# Mutating a nanobody against a helix-turn-helix protein

The target is a DNA-binding protein with a helix-turn-helix domain, found in metagenomes. The sequence here may be just one domain of it.

Target: MTDEVKITRQRGGNHHPLSVRLFILEHLESVGEDYIASMHRAFKDALDRVALEKGRRRRYHKPRYHSFEVKVNMLAREGLVEFTGREEESDRHQFDNWPVKPLRRYYRLK

Starting nanobody: QVQLVESGGGLVQAGGSLRLSCAASGSITSFRMMGWYRQAPGKQRELVAAIIGRGSILYADSVKGRFTLSRDNAKNTVYLQMNSLKPEDTAVYYCNVEDFEQYWGQGTQVTVSS

Structure prediction before any mutation:
């Protein structure tokens, strides 16, 4: 039985046209699993598509990799996504010898 | 402006059931995520259940098999059927909806006594 009507608004303080949080969730819903660098590239591409659709001459500012990674980790702490256990070596960096290849760690909706 | 109408909380004996509902209305006609979080005294708010995007439903491990989230898209309403309740389920349950921003209900108390 409804005992009260409640009006609540929480502002995220984000002026970007796309929510990183919702993008990650909906992306993983669509593709099943993915690793952070791949999701980050997909988000940046989605921002460019939104700019084109809105007729903007300039691209939106894109989050850095680490900022994006923090969002994935927050979603994992919330129990919305999880590490699948799958790891792969990434491709070698093109021109500089990076001493260790980064690992691709795959996440999915929990 | 978005309005959330929560209902269904209360006091119940262990093993009992409650059904929570949350209707969202206002200047947003559809939400990309809707669901419930809960917070027990002295603990962090935690996910209980949420429906996202195309209809995938996510549950906290502690409630799987006992709680069922459902959505009436025509009414922008989600329902949380809570069965086999345990004292550990005692908490304030918050409706959460999200489009670009998150919106939170004021919360409804669920108390499960032994």
């Amino acid at each position: 039985m409804t005992d009260e009507v409640k009006i609540t608004r929480q502002r995220g303080g984000n002026h970007h046209p796309l929510s990183v949080r919702l993008f990650i969730l909906e992306h993983l819903e669509s593709v099943g699993e993915d690793y952070i660098a791949s999701m980050h590239r997909a988000f940046k591409d989605a921002l460019d598509r939104v700019a084109l659709e809105k007729g903007r001459r300039r691209r939106y500012h894109k989050p850095r990799y680490h900022s994006f990674e923090v969002k994935v980790n927050m979603l994992a702490r919330e129990g919305l996504v999880e590490f699948t256990g799958r790891e792969e070596e990434s491709d070698r960096h093109q021109f500089d010898n990076w001493p260790v290849k980064p690992l691709r760690r795959y996440y999915r909706l929990k | 402006q978005v309005q959330l109408v929560e209902s269904g909380g209360g006091l119940v004996q262990a093993g009992g059931s409650l059904r929570l509902s949350c209707a969202a209305s206002g200047s947003i006609t559809s939400f990309r995520m809707m669901g419930w979080y809960r917070q027990a005294p002295g603990k962090q708010r935690e996910l209980v259940a949420a429906i996202i995007g195309r209809g995938s439903i996510l549950y906290a491990d502690s409630v799987k098999g006992r709680f069922t989230l459902s959505r009436d898209n025509a009414k922008n309403t989600v329902y949380l059927q809570m069965n086999s309740l345990k004292p550990e389920d005692t908490a304030v349950y918050y409706c959460n909806v999200e489009d670009f921003e998150q919106y939170w209900g004021q919360g409804t108390q669920v108390t499960v006594s032994s």

The site centers on a target helix carrying Arg21, Leu22, Leu25, Glu26 and Glu29, with Glu78, Leu80, Leu109 and Lys110 nearby. Numbering runs sequentially along each chain, without an antibody scheme.

All structures and binding changes here are computed, and none has been confirmed by measurement. Each mutant is compared with the working design, the best so far.

## R54L, E101N and Y103E

The binder's Arg54, in CDR2, meets target Glu29. In CDR3, Glu101 has no steady contact and Tyr103 leans on target Arg9. This mutant is predicted to bind about as tightly as the working design, which stays.

The pose shifts and the Arg9 contact goes. Leu54 keeps the hydrogen bond to Glu29, which comes from the backbone and needs no arginine.

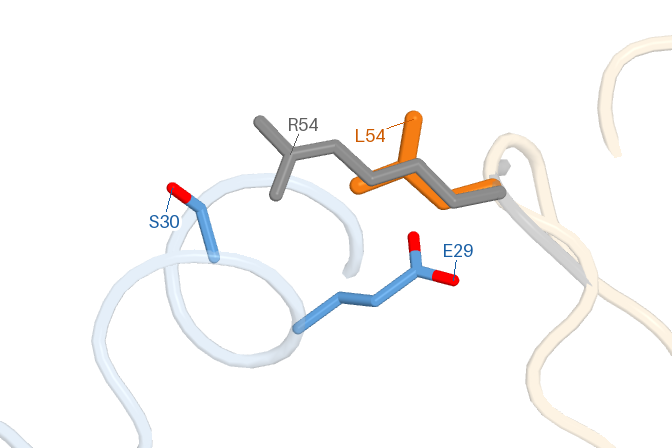
R54L near target Glu29 and Ser30, with the old side chain gray, the new one orange and target residues blue. The close-ups each come from a single predicted structure, whose polar contacts are dashed; some don't hold up in repeat predictions, and the text doesn't count them.

## E98D, F100H and Q102A

In CDR3, Glu98 forms a salt bridge with target Arg21, Phe100 packs against target Asn14 and Leu18, and Gln102 grazes the surface. The mutations likely make a looser binder, by prediction, and are dropped.

Asp98 keeps the bridge in a shifted pose, but His100 makes only glancing contacts and Ala102 no steady ones. The blame cannot be assigned to any one.

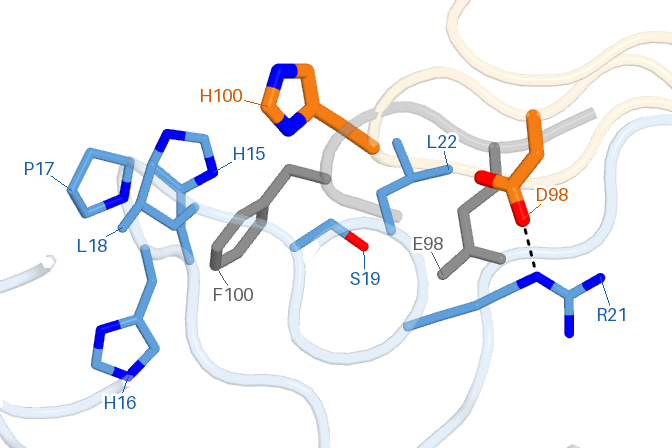
F100H and E98D beside the target stretch from His15 to Leu22.

## E98I and Q102H

The binder's Glu98 and Gln102, both near target Arg21, are replaced. Its predicted grip is greatly loosened, and the pair is rejected.

No reliable pose emerges, so there are no contacts to explain the loss.

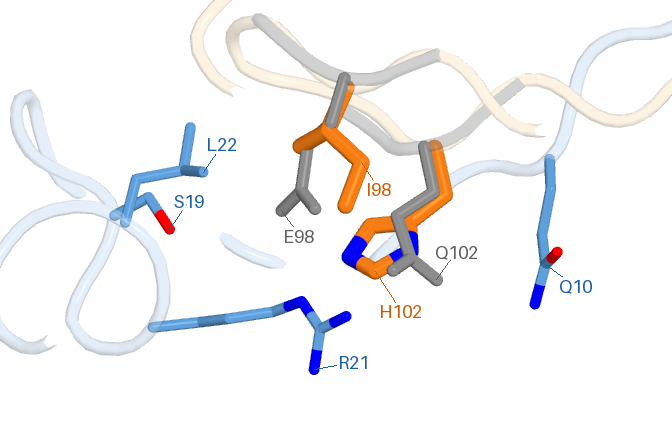
E98I and Q102H laid onto the earlier design's pose, near target Arg21 and Leu22.

## G53S and S56T

In CDR2, Gly53 brushes target Glu26 and Glu29, while Ser56 hydrogen-bonds to Glu29. The modelled mutant may well bind more tightly, and it becomes the working design.

The pose shifts. Ser53 gains a hydrogen bond to Glu26, and Thr56 keeps the Glu29 bonds while reaching target Leu109. Hydroxyls suit these carboxylates, and threonine's methyl suits a leucine, so either mutation could be helping.

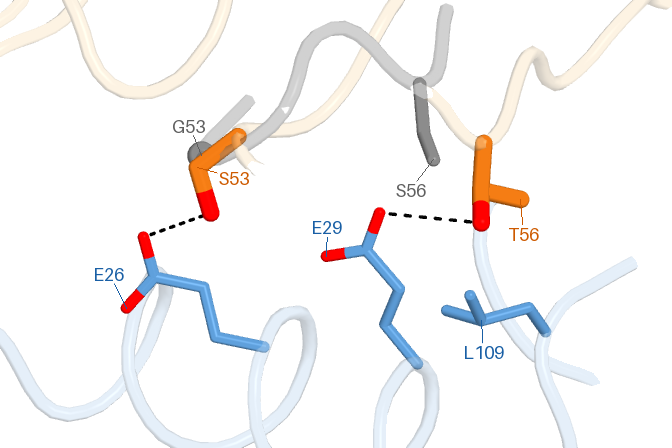
S56T and G53S with target Glu26, Glu29 and Leu109.

## R32Y and F100Y

Arg32, in CDR1, packs against target Leu22 and forms a salt bridge with Glu26. The binder's Phe100 now lies along target His16 to Ser19. The pair is expected to make a far looser binder and is discarded.

Tyr100 still touches Leu18 and Ser19, but Tyr32 only skims Leu22, and the shifted pose costs contacts with target Glu78 and Leu80. The lost salt bridge is a plausible cause, though it is not isolated.

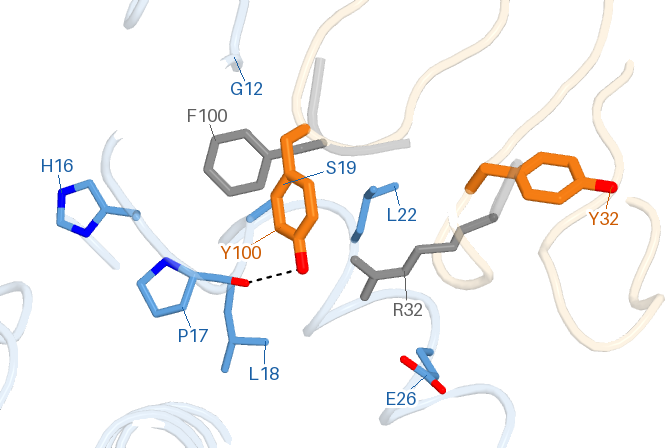
F100Y and R32Y with target His16 to Ser19, Leu22 and Glu26.

## L58I

The binder's Leu58, in CDR2, rests on target Leu80 and Leu109. Swapping it for isoleucine tightens the predicted grip, and the mutation is carried forward.

Ile58 keeps both leucines and adds target Lys110, while some contacts elsewhere rearrange. Branching nearer the backbone probably fits this hydrophobic patch better.

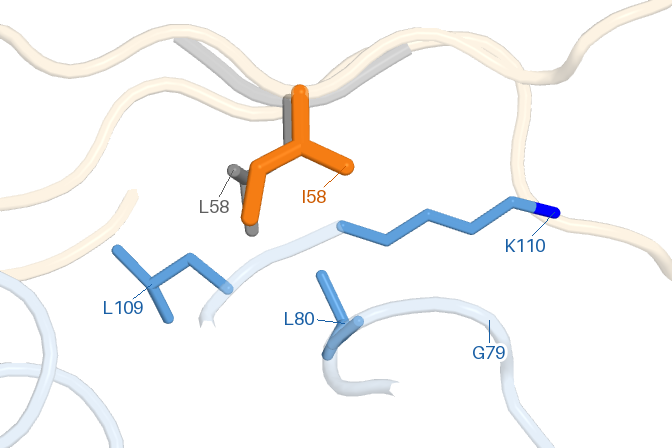
L58I with target Leu80, Leu109 and Lys110.

## M33E and A50F

Met33, in CDR1, packs against target Leu80, which CDR2's Ala50 only grazes. This mutant is predicted to bind less tightly than the working design and is set aside.

Phe50 reaches Leu80, but Glu33 sits close to target Glu26, and the binder's Arg32 loses its salt bridge there. Repulsion between the glutamates may be responsible, though the bulky phenylalanine could contribute.

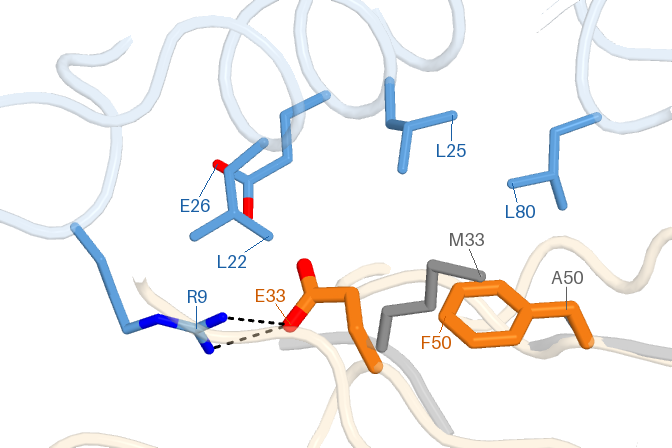
M33E and A50F near target Leu22, Glu26 and Leu80, with the old binder laid onto the new pose.

## I52H and Q102D

Ile52, in CDR2, packs against target Leu25 and Glu29, and the binder's Gln102 brushes target Arg21. The computed result is a far looser binder, so neither mutation is kept.

The pose is too uncertain to read. A polar histidine may suit Leu25 poorly, but that is only a guess.

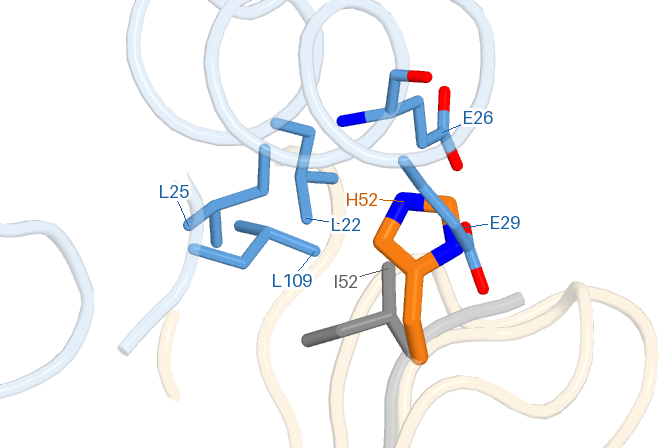
I52H laid onto the earlier design's pose, near target Leu25, Glu29 and Leu109.

## E98A

Alanine replaces the binder's Glu98, partner of target Arg21 and Leu22. The predicted grip is about as it was, and the working design stands.

Ala98 still touches Leu22, and in the shifted pose the binder's Gln102 settles against Arg21. The salt bridge appears dispensable, so its loss alone is unlikely to explain the E98I and Q102H result.

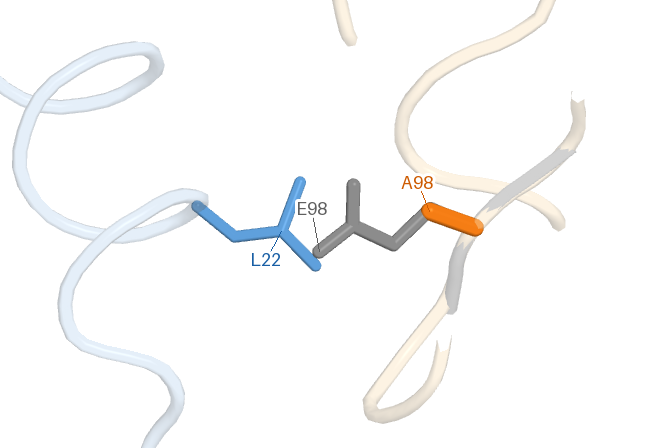
E98A beside target Leu22, with the old binder laid onto the new pose.

## F100G

The binder's Phe100 covers target Leu18 and Ser19. Taken alone, F100G is expected to bind about as tightly as the working design, and it is not adopted.

Gly100 just grazes target Leu22, while the pose shifts and the binder's Glu98 packs against Arg21. The ring apparently adds little that rearrangement cannot replace.

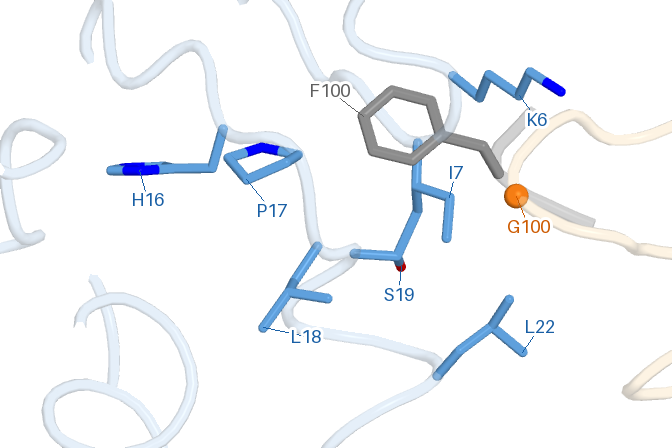
F100G near target Leu18, Ser19 and Leu22.

## G55S and Q102N

Gly55, in CDR2, bonds through its backbone to target Glu29, and the binder's Gln102 lightly touches target Arg21. These mutations likely make a looser binder in the model and are dropped.

Ser55 keeps the bond, and Asn102 has no steady contact. These small changes do not explain the loss well.

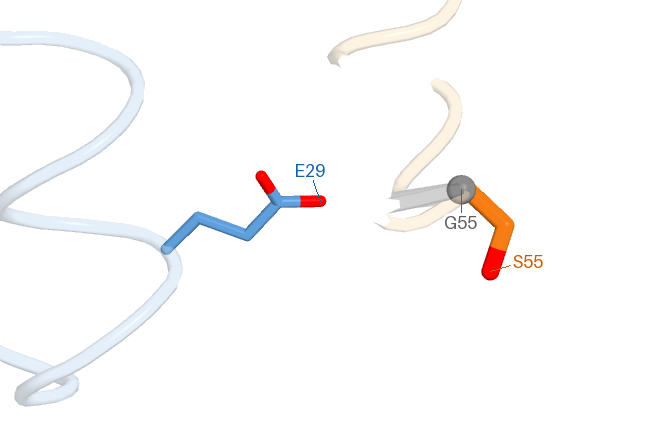
G55S beside target Glu29.

## G55Y and F100L

Here the binder loses Gly55, bonded to target Glu29, and Phe100, over target Leu18 and Ser19. Its predicted grip loosens, and the working design is retained.

Tyr55 packs against Glu29 without the backbone bond, and Leu100 keeps only Leu18. Since position 100 tolerates even glycine, suspicion leans toward position 55.

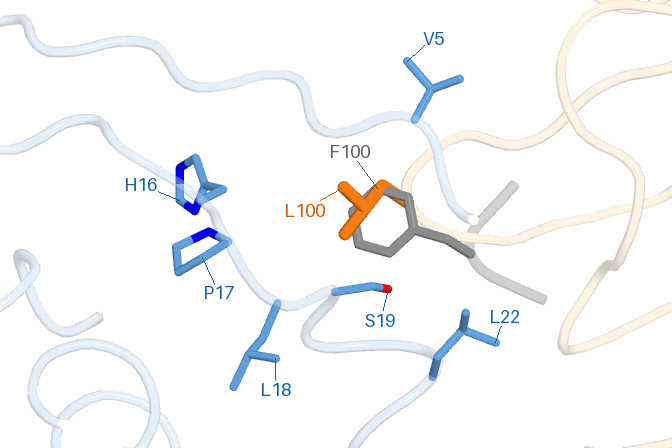
F100L near target His16 to Ser19 and Leu22.

## D99I

Asp99, in CDR3, is in faint contact with target Leu22. On its own, D99I is predicted to bind about as tightly as the working design, and it is left behind.

Ile99 is just as peripheral, which probably explains why trading charge for a hydrophobic group matters so little.

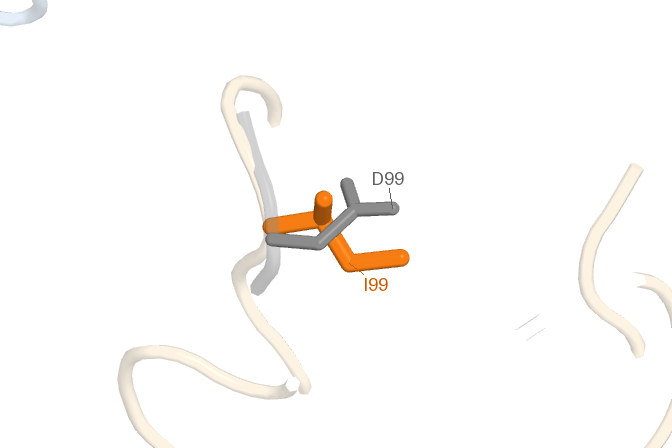
D99I with the old binder laid onto the new pose and no target residue close enough to draw.

## R54L and G55A

The binder's Arg54 and Gly55 both make backbone bonds to target Glu29, and Arg54 now also bonds to Ser30. The pair is computed to make a looser binder and is rejected.

Both backbone bonds survive, but the Ser30 bond goes. R54L was tolerated in an earlier combination, whereas every mutant lacking Gly55 has fared worse. The loop may need a backbone shape that favors glycine.

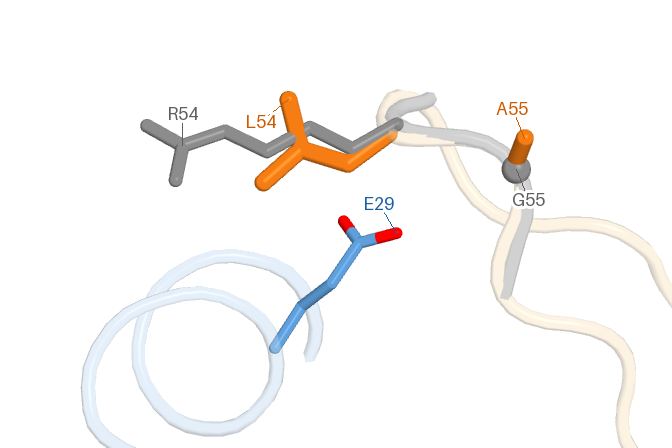
R54L and G55A beside target Glu29, with the old binder laid onto the new pose.

## T29S, I52L and R54G

The binder's Thr29, in CDR1, has no steady contact. Its Ile52 touches target Leu25 and Glu29, and its Arg54 touches Glu29 and Ser30. The modelled grip is about unchanged, so the working design stays.

The binder's Ser29 remains out of contact, Leu52 adds target Leu109, and Gly54 keeps the backbone bond. Position 54 again seems to work mainly through its backbone.

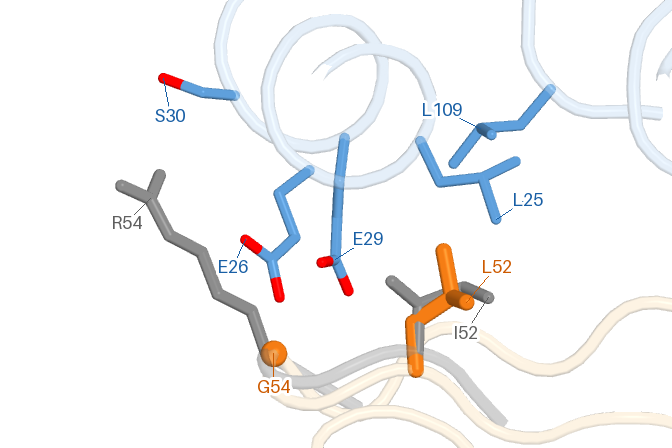
I52L and R54G with target Leu25, Glu29, Ser30 and Leu109.

## D99N, F100Y and Q102R

In CDR3, Asp99 skims target Leu22, Phe100 covers target Leu18 and Ser19, and Gln102 brushes target Arg21. This mutant is predicted to bind more tightly and becomes the working design.

The pose shifts, with Asn99 still peripheral. Tyr100 adds a hydrogen bond to the backbone of target His16. Arg102 forms a salt bridge with target Glu78, despite lying against the like-charged Arg21. Both new bonds may help, and tyrosine's presence here points further toward R32Y as the earlier problem.

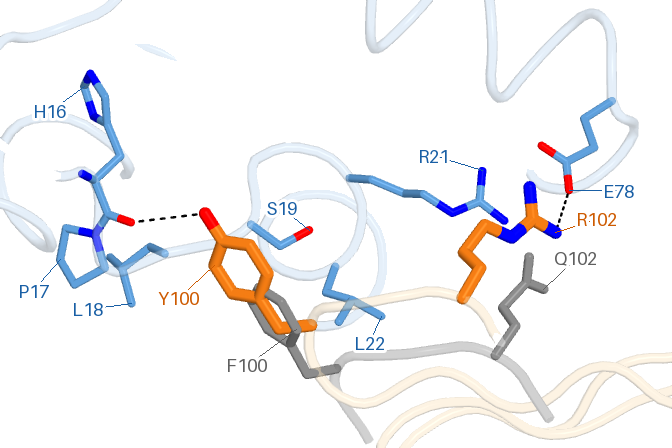
F100Y and Q102R with target His16, Leu18, Ser19, Arg21 and Glu78.

## The resulting design

The best design carries G53S, S56T, L58I, D99N, F100Y and Q102R. It is predicted to bind far better than the starting nanobody, with a confidently modelled interface.

Final nanobody: QVQLVESGGGLVQAGGSLRLSCAASGSITSFRMMGWYRQAPGKQRELVAAIISRGTIIYADSVKGRFTLSRDNAKNTVYLQMNSLKPEDTAVYYCNVENYERYWGQGTQVTVSS

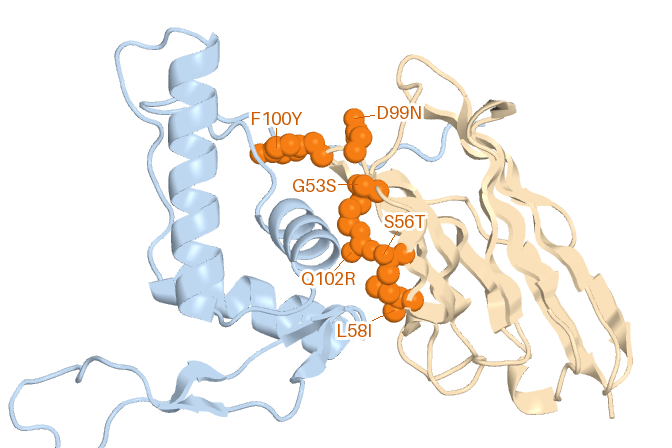
The final complex, with the target pale blue, the binder pale orange and side chains that differ from the start as orange spheres.

## What this target wants

The predictions favor hydrogen-bond donors facing the target's acidic Glu26 and Glu29. The binder supplies Arg32, small hydroxyl side chains at 53 and 56, and the backbone of 54 to 56, preferably with glycine at 55.

They also favor hydrophobic side chains against target Leu25, Leu80 and Leu109: isoleucine at binder position 58, isoleucine or leucine at 52, and the original Met33 and Leu47. Framework Tyr37 and Asp61 add polar contacts with target Glu78 and Lys110.

In CDR3, Tyr100 and Arg102 are favored as part of a combination. The original side chains at 54, 98, 99 and 100 appear replaceable.

The predictions argue against losing Arg32, placing an acid near target Glu26, putting histidine at 52 or replacing Gly55. Each warning comes from mutants with more than one mutation, so each remains an inference.